# Minibinder design review: GYD domain superfamily target

The target is a GYD domain superfamily protein from the TACK group.

Target sequence: MYFVTLVKFRKKPSKEDFEEFDKLEKEFSKKGLKILQDLYTLGRYDNVMVIEAPDEKTVMSFLLRQSHVVATETLTAIPKEEARRLT

Starting binder: SIEILGMTVEELSIHKSPLEEGMYEVLVTMKDMTDLKTGFRFNFAVLFVYDEDEPEPKIYYQFHDKNGEPYDDDEVEDYLDRLINKAYKLVS

Here is the predicted structure of the unmutated complex.
């Protein structure tokens, strides 16, 4: 399944916060979580991720492990070609 | 729906998953919460991370509005301790 996660930093992330993110990404990759895009953004949000994962709960756990650093909104998403077939 | 602490919840979920050796996590979700006294609406999620080498789990949480946007901590301050404690009792 595909997800788009919109991120607002609750604080300026430290070096340790980025190291923990890297550790968590490796840990959750064993559960099938893959970050397809990871972009820093201007405006309302600070970061946007496109995530592939087996289910919503896997994404929720991954993001919650970082909830002291990030506030997140996650959207279930589908590729354009898949969306066209739902007519 | 279920009533918890003077609030209704439309969906309560508890999901345990393994982590590294000696570690596991438990995710508790409470979807479509409504405070019966104020009408305040939210979604709540809490994650307990257990490590056999630690006496207590690490606790992570977030509140979202009906549209999936996160609440600021100030907006949900009155609910936090009560809901974490209730969720902890449910998984203990």
């Amino acid at each position: 399944m595909y997800f788009v996660t919109l991120v607002k930093f609750r604080k300026k992330p430290s070096k340790e916060d980025f190291e923990e993110f890297d550790k968590l990404e490796k840990e959750f990759s064993k559960k099938g979580l893959k970050i397809l895009q990871d972009l820093y953004t201007l405006g309302r949000y600070d970061n946007v991720m496109v995530i592939e994962a087996p289910d919503e709960k896997t994404v929720m756990s991954f993001l919650l492990r970082q909830s002291h650093v990030v506030a997140t909104e996650t959207l279930t998403a589908i590729p354009k070609e898949e969306a066209r077939r739902l007519t | 729906s279920i009533e918890i602490l003077g609030m209704t919840v439309e969906e309560l979920s508890i999901h345990k998953s393994p982590l590294e050796e000696g570690m596991y996590e438990v995710l508790v979700t409470m979807k479509d919460m409504t405070d019966l006294k104020t009408g305040f609406r939210f979604n709540f999620a809490v994650l307990f991370v257990y490590d056999e080498d630690e006496p207590e789990p690490k606790i992570y949480y977030q509140f979202h509005d009906k549209n999936g946007e996160p609440y600021d901590d100030d907006e949900v301050e009155d609910y936090l301790d009560r809901l974490i404690n209730k969720a902890y009792k449910l998984v203990s």

Every structure and binding outcome described here is a computed prediction, and none has been measured.

## 1. Glu20Ala + Gln62Asp

The predicted effect of Glu20Ala + Gln62Asp is negative relative to the starting design, which remains the parent. On binder strand 2, alanine removes an acid that sits near the target's Glu27. On strand 6, Asp62 trades a hydrogen bond to target Thr72 for a salt bridge with target Arg10. Binder Asp73 loses its own bridge to that arginine, and binder Pro70 leaves Thr72, so the new charge pair may only replace an old one while costing other contacts.

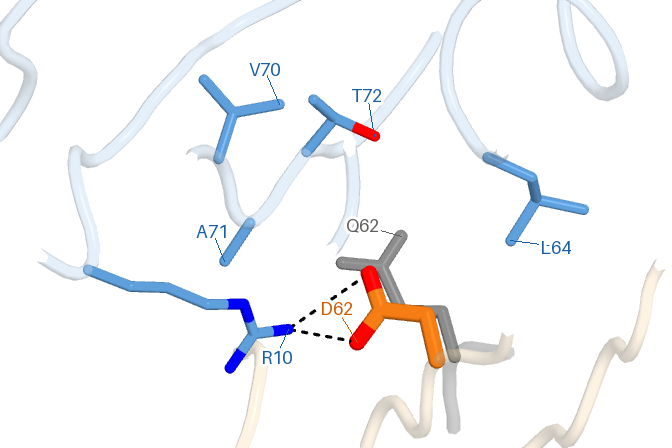
Gln62Asp, with the old side chain in gray, the new one in orange, and target residues including Arg10 and Thr72 in blue. In every panel, a dashed line is a polar contact in that particular model; the text goes by what most predictions agree on, which may be fewer bonds.

## 2. His15Tyr + Glu69Arg

His15Tyr + Glu69Arg has a positive predicted effect, and this design becomes the parent. Tyr15 on strand 2 rests against target Lys57, as the histidine does. In a binder loop, Arg69 gives up a salt bridge with target Arg44 but ends a close approach of two acids at target Glu73. Binder Lys31 gains a bridge to target Glu56, while binder Asp73 loses its bridge to target Arg10. The rearranged charges may help, though neither swap can be credited alone.

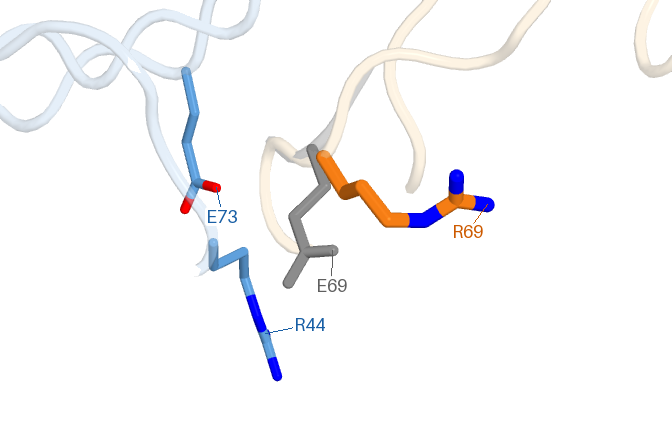
Glu69Arg beside target Arg44 and Glu73.

## 3. Gln62Leu + Pro70Gln

With Gln62Leu + Pro70Gln, the predicted effect is strongly negative. Leu62 meets target Leu64 instead of hydrogen bonding to target Thr72. In the loop, Gln70 keeps contact with target Ala71 and bonds to target Arg10, but no longer lies against Thr72. Binder His64 also loses its bond to the Thr72 backbone. Releasing all these holds on one target strand plausibly explains the drop.

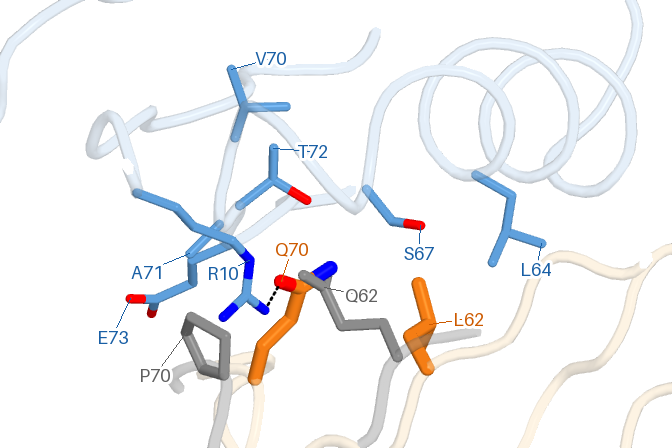
Pro70Gln and Gln62Leu with target Arg10, Leu64, Ala71 and Thr72.

## 4. Ser17Pro + Leu47Met

Ser17Pro + Leu47Met comes out negative in the prediction. Met47 on strand 5 covers the same target residues as leucine: Ser61, Leu64 and Arg65. Pro17 loses serine's slight contact with target Lys31, and hydrogen bonds disappear between binder Pro18 and that lysine and between binder Glu25 and target Ser61. Proline lacks a backbone NH and may distort strand 2.

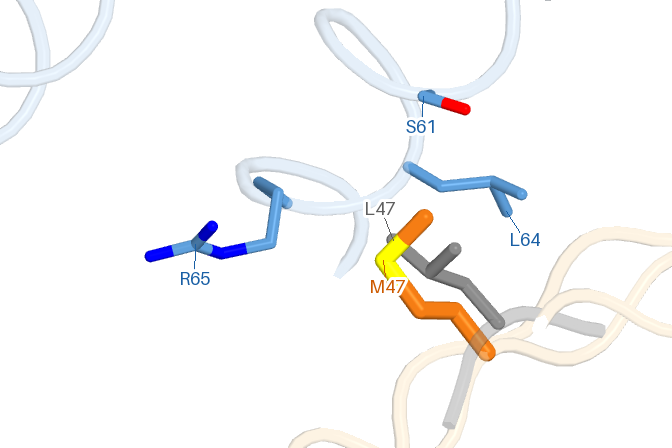
Leu47Met against target Ser61, Leu64 and Arg65.

## 5. Leu47Ala + Pro70Val

Leu47Ala + Pro70Val has a large negative predicted effect. Ala47 reaches only target Leu64, whereas leucine also spans Ser61 and Arg65 on that helix. Val70 keeps target Ala71 but loses Thr72. Binder Leu27 and Gln62 pick up contacts nearby, which apparently cannot make up for thinner packing at both swapped sites.

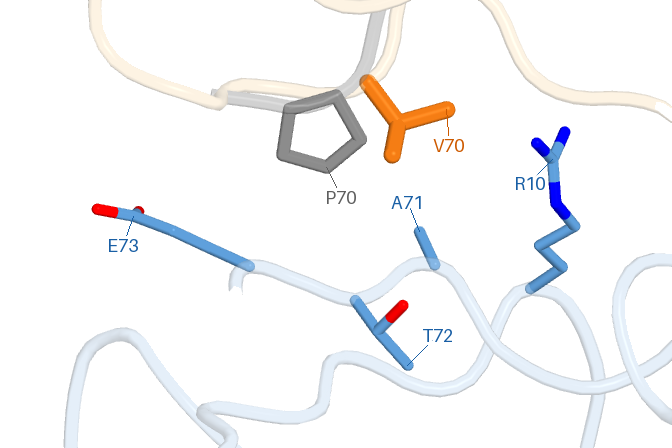
Pro70Val near target Arg10, Ala71, Thr72 and Glu73.

## 6. Ser13Thr + Leu27Trp

For Ser13Thr + Leu27Trp the predicted effect is sharply negative, and the binder cannot be placed on the target with confidence. In the parent, Ser13 on strand 2 makes no lasting target contact, while Leu27 on strand 3 lies against target Lys57. Tryptophan may be too bulky there, but there is no reliable model of its contacts to check.

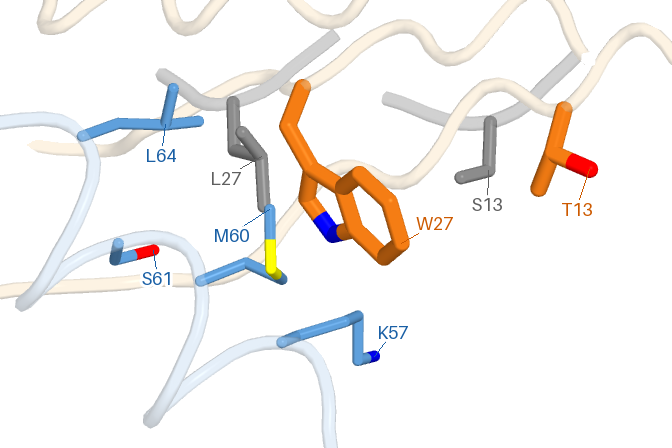
Leu27Trp and Ser13Thr with target Lys57, Met60, Ser61 and Leu64.

## 7. Met30Phe + Tyr71Leu

The predicted effect of Met30Phe + Tyr71Leu is positive, so both swaps carry forward. Position 30 on strand 3 has no consistent target contact with either side chain. In the loop, Tyr71 only grazes target Arg10, and leucine gives up even that. The contacts do not explain this gain.

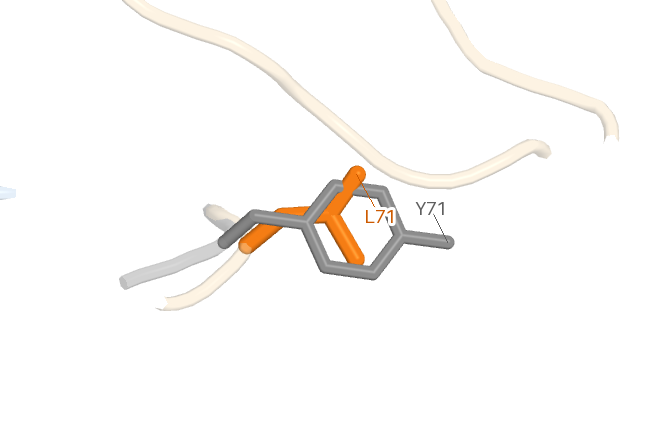
Tyr71Leu, with no target residue near enough to draw.

## 8. Asn43Ser + Gln62Asn

Asn43Ser + Gln62Asn is roughly neutral in its predicted effect, and the parent is kept. Position 43 on strand 5 does not engage the target before or after. The shorter amide of Asn62 drops the hydrogen bond to target Thr72 and settles against target Leu64, which suggests that this particular bond is dispensable.

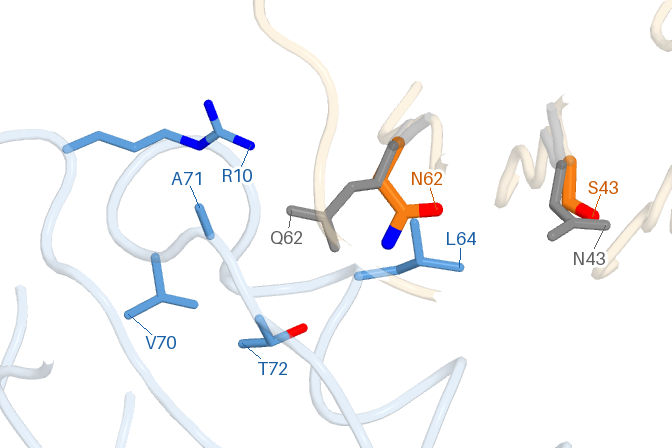
Gln62Asn and Asn43Ser with target residues including Leu64 and Thr72.

## 9. Pro18Gln + Ala45Ile

Pro18Gln + Ala45Ile gives a negative predicted effect. Gln18 preserves the backbone hydrogen bond to target Lys31. On strand 5, Ala45 only brushes target Met60 and Leu64, and isoleucine makes fuller contact with Leu64. Binder Asp73 regains its bridge to target Arg10, but binder Thr29 comes away from Met60. The larger, branched side chain may disturb the packing around it.

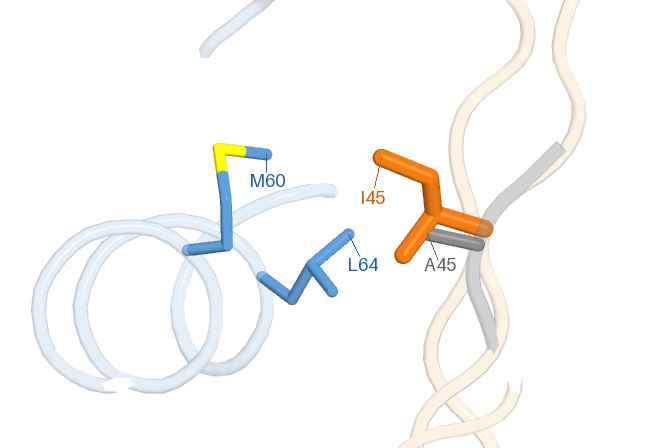
Ala45Ile facing target Met60 and Leu64.

## 10. Met23Arg + Gln62Asn

For Met23Arg + Gln62Asn the predicted effect is positive, making this the new parent. Met23 on strand 3 has no stable target contact, whereas arginine forms a salt bridge with target Glu27, despite lying near target Arg65. Binder Glu20 also stops crowding that glutamate. Asn62 again exchanges target Thr72 for Leu64. Since design 8 includes Gln62Asn and is neutral, the new bridge is a plausible source of the gain, although Met23Arg is not tested alone.

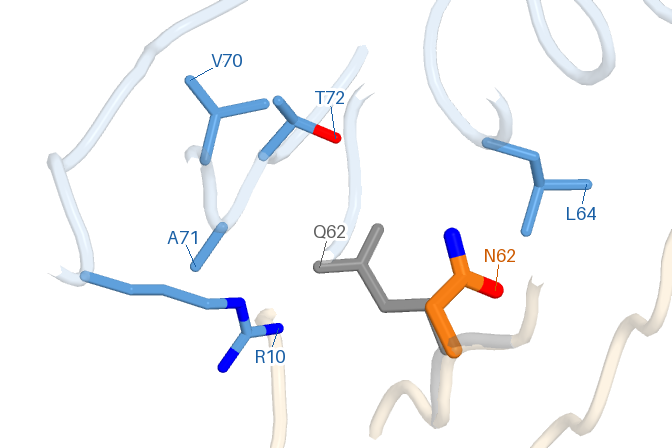
Gln62Asn among target Arg10, Leu64, Val70, Ala71 and Thr72.

## 11. Tyr15His + Leu27Phe

Tyr15His + Leu27Phe is strongly negative in the prediction. The restored His15 still touches target Lys57, and Phe27 extends from that lysine to target Met60 and Leu64. Elsewhere, binder Pro18, Thr29 and Val49 lose their contacts with target Lys31, Met60 and Arg65, respectively. The ring may wedge the surfaces apart, and undoing His15Tyr may add to the cost.

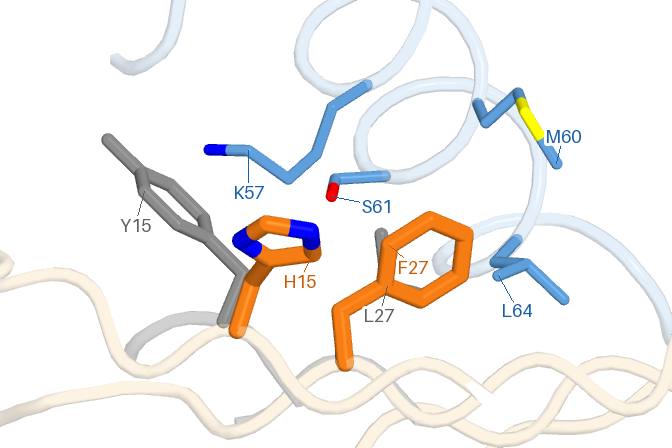
Leu27Phe and Tyr15His beside target Lys57, Met60, Ser61 and Leu64.

## 12. Pro18Asn + Leu19Pro

The swaps Pro18Asn + Leu19Pro have a negative predicted effect. Neither new residue on strand 2 stays in contact with the target, so the backbone bond to target Lys31 goes, along with Leu19's light contacts. Binder Glu20 loses the salt bridge it makes with target Lys30 in the parent, and binder Val49 leaves target Arg65. Binder Glu25 pairs with target Lys31 but also approaches target Glu27. Shifting the proline by one position probably reshapes the strand.

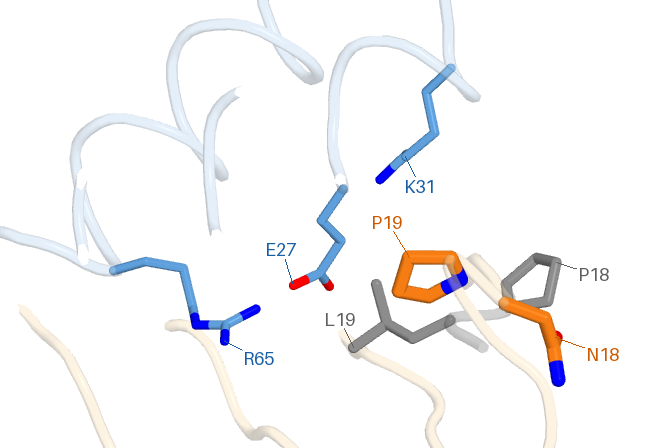
Leu19Pro and Pro18Asn near target Glu27, Lys31 and Arg65.

## 13. Ser17Gln + Leu27Glu

Ser17Gln + Leu27Glu produces a large negative predicted effect. In the parent, Ser17 hydrogen bonds to target Lys31, which glutamine only skims. The binder's new Glu27 leaves target Lys57, lies against target Met60 and Leu64, and bonds to target Ser61. Binder Ala45 also closes on Leu64. Holding a carboxylate against those nonpolar side chains likely costs more than the added contacts return.

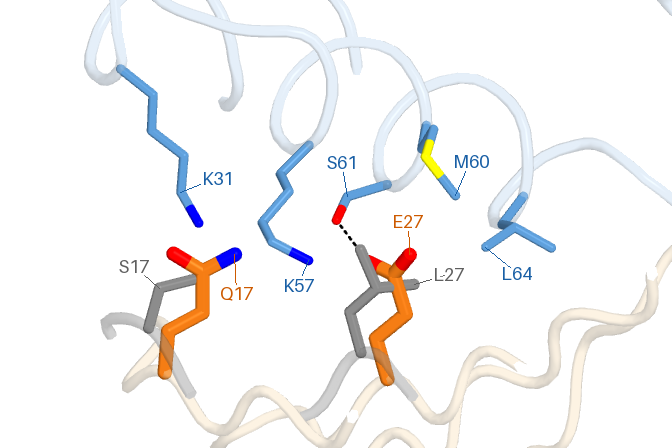
Leu27Glu and Ser17Gln with target Lys31, Lys57, Met60, Ser61 and Leu64.

## 14. Glu25Thr + Leu27Gln

The predicted effect of Glu25Thr + Leu27Gln is strongly negative, and no dependable binding arrangement emerges. Both swaps alter strand 3, where the parent's Glu25 hydrogen bonds to target Ser61 and its Leu27 meets target Lys57. Threonine may be too short to keep the bond, and glutamine too polar to stand in for leucine.

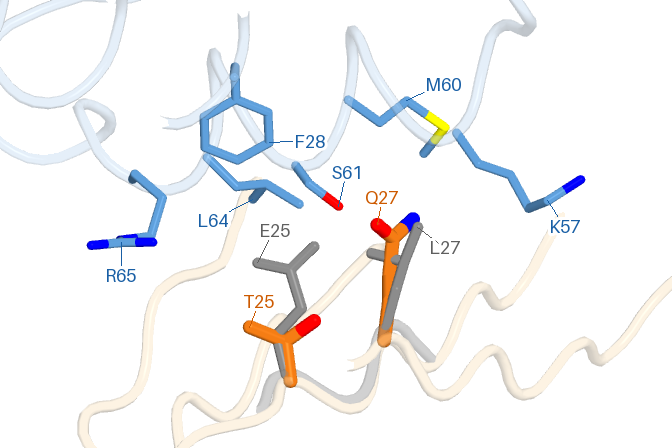
Leu27Gln and Glu25Thr laid onto the parent's pose, with target residues including Lys57, Met60 and Ser61.

## 15. Leu19His + Tyr61Val

Leu19His + Tyr61Val registers a negative predicted effect. His19 hydrogen bonds to target Glu27 and Lys31, which leucine hardly reaches. On strand 6, however, Val61 loses the backbone hydrogen bond that Tyr61 makes to target Ser67. That loss may outweigh the new polar contacts, which have to compete with water.

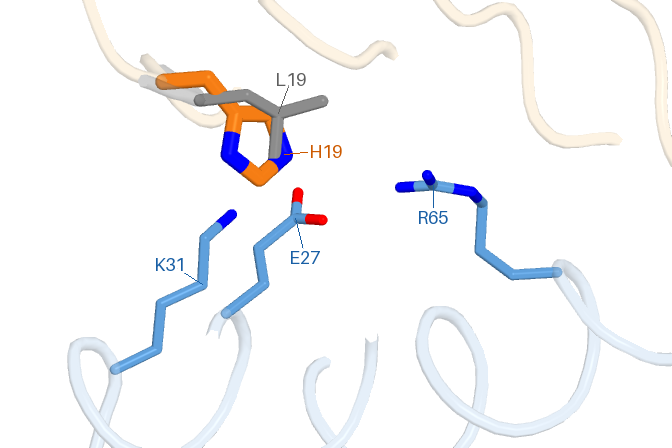
Leu19His beside target Glu27, Lys31 and Arg65.

## 16. Tyr15Ile + Leu27Pro

With Tyr15Ile + Leu27Pro, the prediction turns sharply negative. Ile15 keeps contact with target Lys57, but Pro27 loses it and just grazes target Met60. Binder Pro18, Glu20 and Arg23 also lose their polar links to target Lys31, Lys30 and Glu27, respectively. Such distant losses suggest that a proline within strand 3 alters how the whole sheet sits.

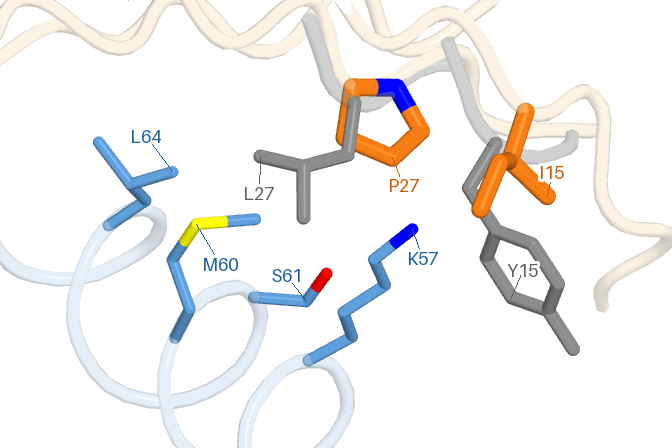
Leu27Pro and Tyr15Ile facing target Lys57, Met60, Ser61 and Leu64.

## 17. Leu19Ile + Leu47Phe

Leu19Ile + Leu47Phe has a strongly negative predicted effect and leaves the binder's placement uncertain. The parent's Leu19 makes only glancing contacts, while its Leu47 fits against target Ser61, Leu64 and Arg65. A rigid ring may overfill that site. Together with the methionine and alanine designs, this hints that both size and shape matter at position 47.

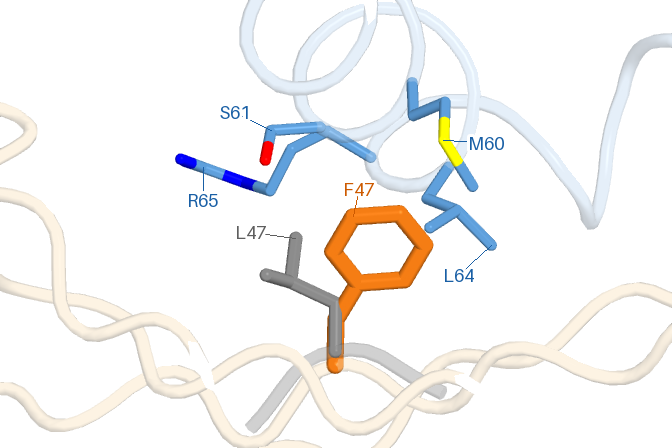
Leu47Phe laid onto the parent's pose, with target Met60, Ser61, Leu64 and Arg65.

## 18. Ala45Met + Tyr60Trp

For Ala45Met + Tyr60Trp the predicted effect is negative. Trp60 on strand 6 retains tyrosine's packing against target Leu64 and Arg65 and adds a hydrogen bond to the Arg65 backbone. Met45 reaches target Met60, but binder Thr29 loses that contact, as it does with isoleucine in design 9. A larger residue at 45 may displace a useful neighbor.

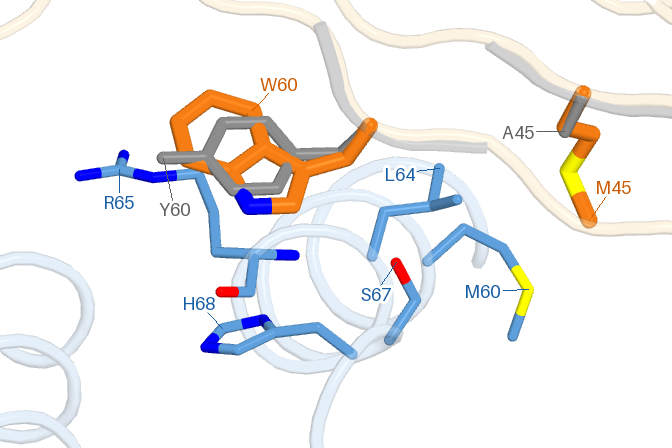
Tyr60Trp and Ala45Met with target Met60, Leu64, Arg65, Ser67 and His68.

## The best design

Design 10 is the best overall, with predicted binding far better than that of the start. It carries His15Tyr + Met23Arg + Met30Phe + Gln62Asn + Glu69Arg + Tyr71Leu, and its interface is modelled with confidence.

Final binder: SIEILGMTVEELSIYKSPLEEGRYEVLVTFKDMTDLKTGFRFNFAVLFVYDEDEPEPKIYYNFHDKNGRPLDDDEVEDYLDRLINKAYKLVS

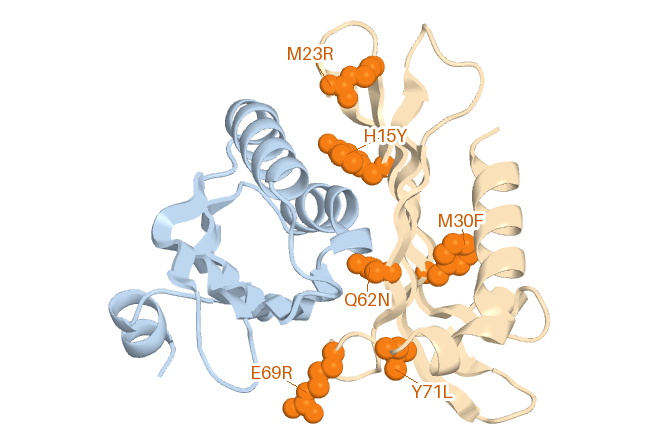
The whole final complex, with the target in pale blue, the binder in pale orange, and side chains that differ from the start as orange spheres.

## What this target wants from a binder

The predictions favor a binder sheet fitted closely to the target's helical surface at Lys57, Met60, Ser61, Leu64 and Arg65. Binder Tyr15, Leu27, Thr29, Leu47, Val49 and Tyr60 supply the packing. Because the swaps come in pairs, preferences at single positions are inferred. The clearest is for leucine at 27 and 47: every design with an aromatic, polar, charged or proline residue at 27 fares far worse, and neither alanine, methionine nor phenylalanine succeeds at 47. A small residue at 45 appears to preserve Thr29's contact.

Around this patch, the favored design pairs binder Arg23 with target Glu27 and binder Glu20 with target Lys30. It keeps hydrogen bonds from binder Ser17 and the Pro18 backbone to target Lys31, from binder Glu25 to target Ser61, and from the binder's Tyr61 backbone to target Ser67. Binder His64 and Pro70 hold the target strand at Thr72, and a neutral amide suits binder position 62.

The predictions argue against new prolines in strands 2 and 3, extra bulk in the central patch, and swaps that add a contact while breaking the backbone hydrogen bonds around it.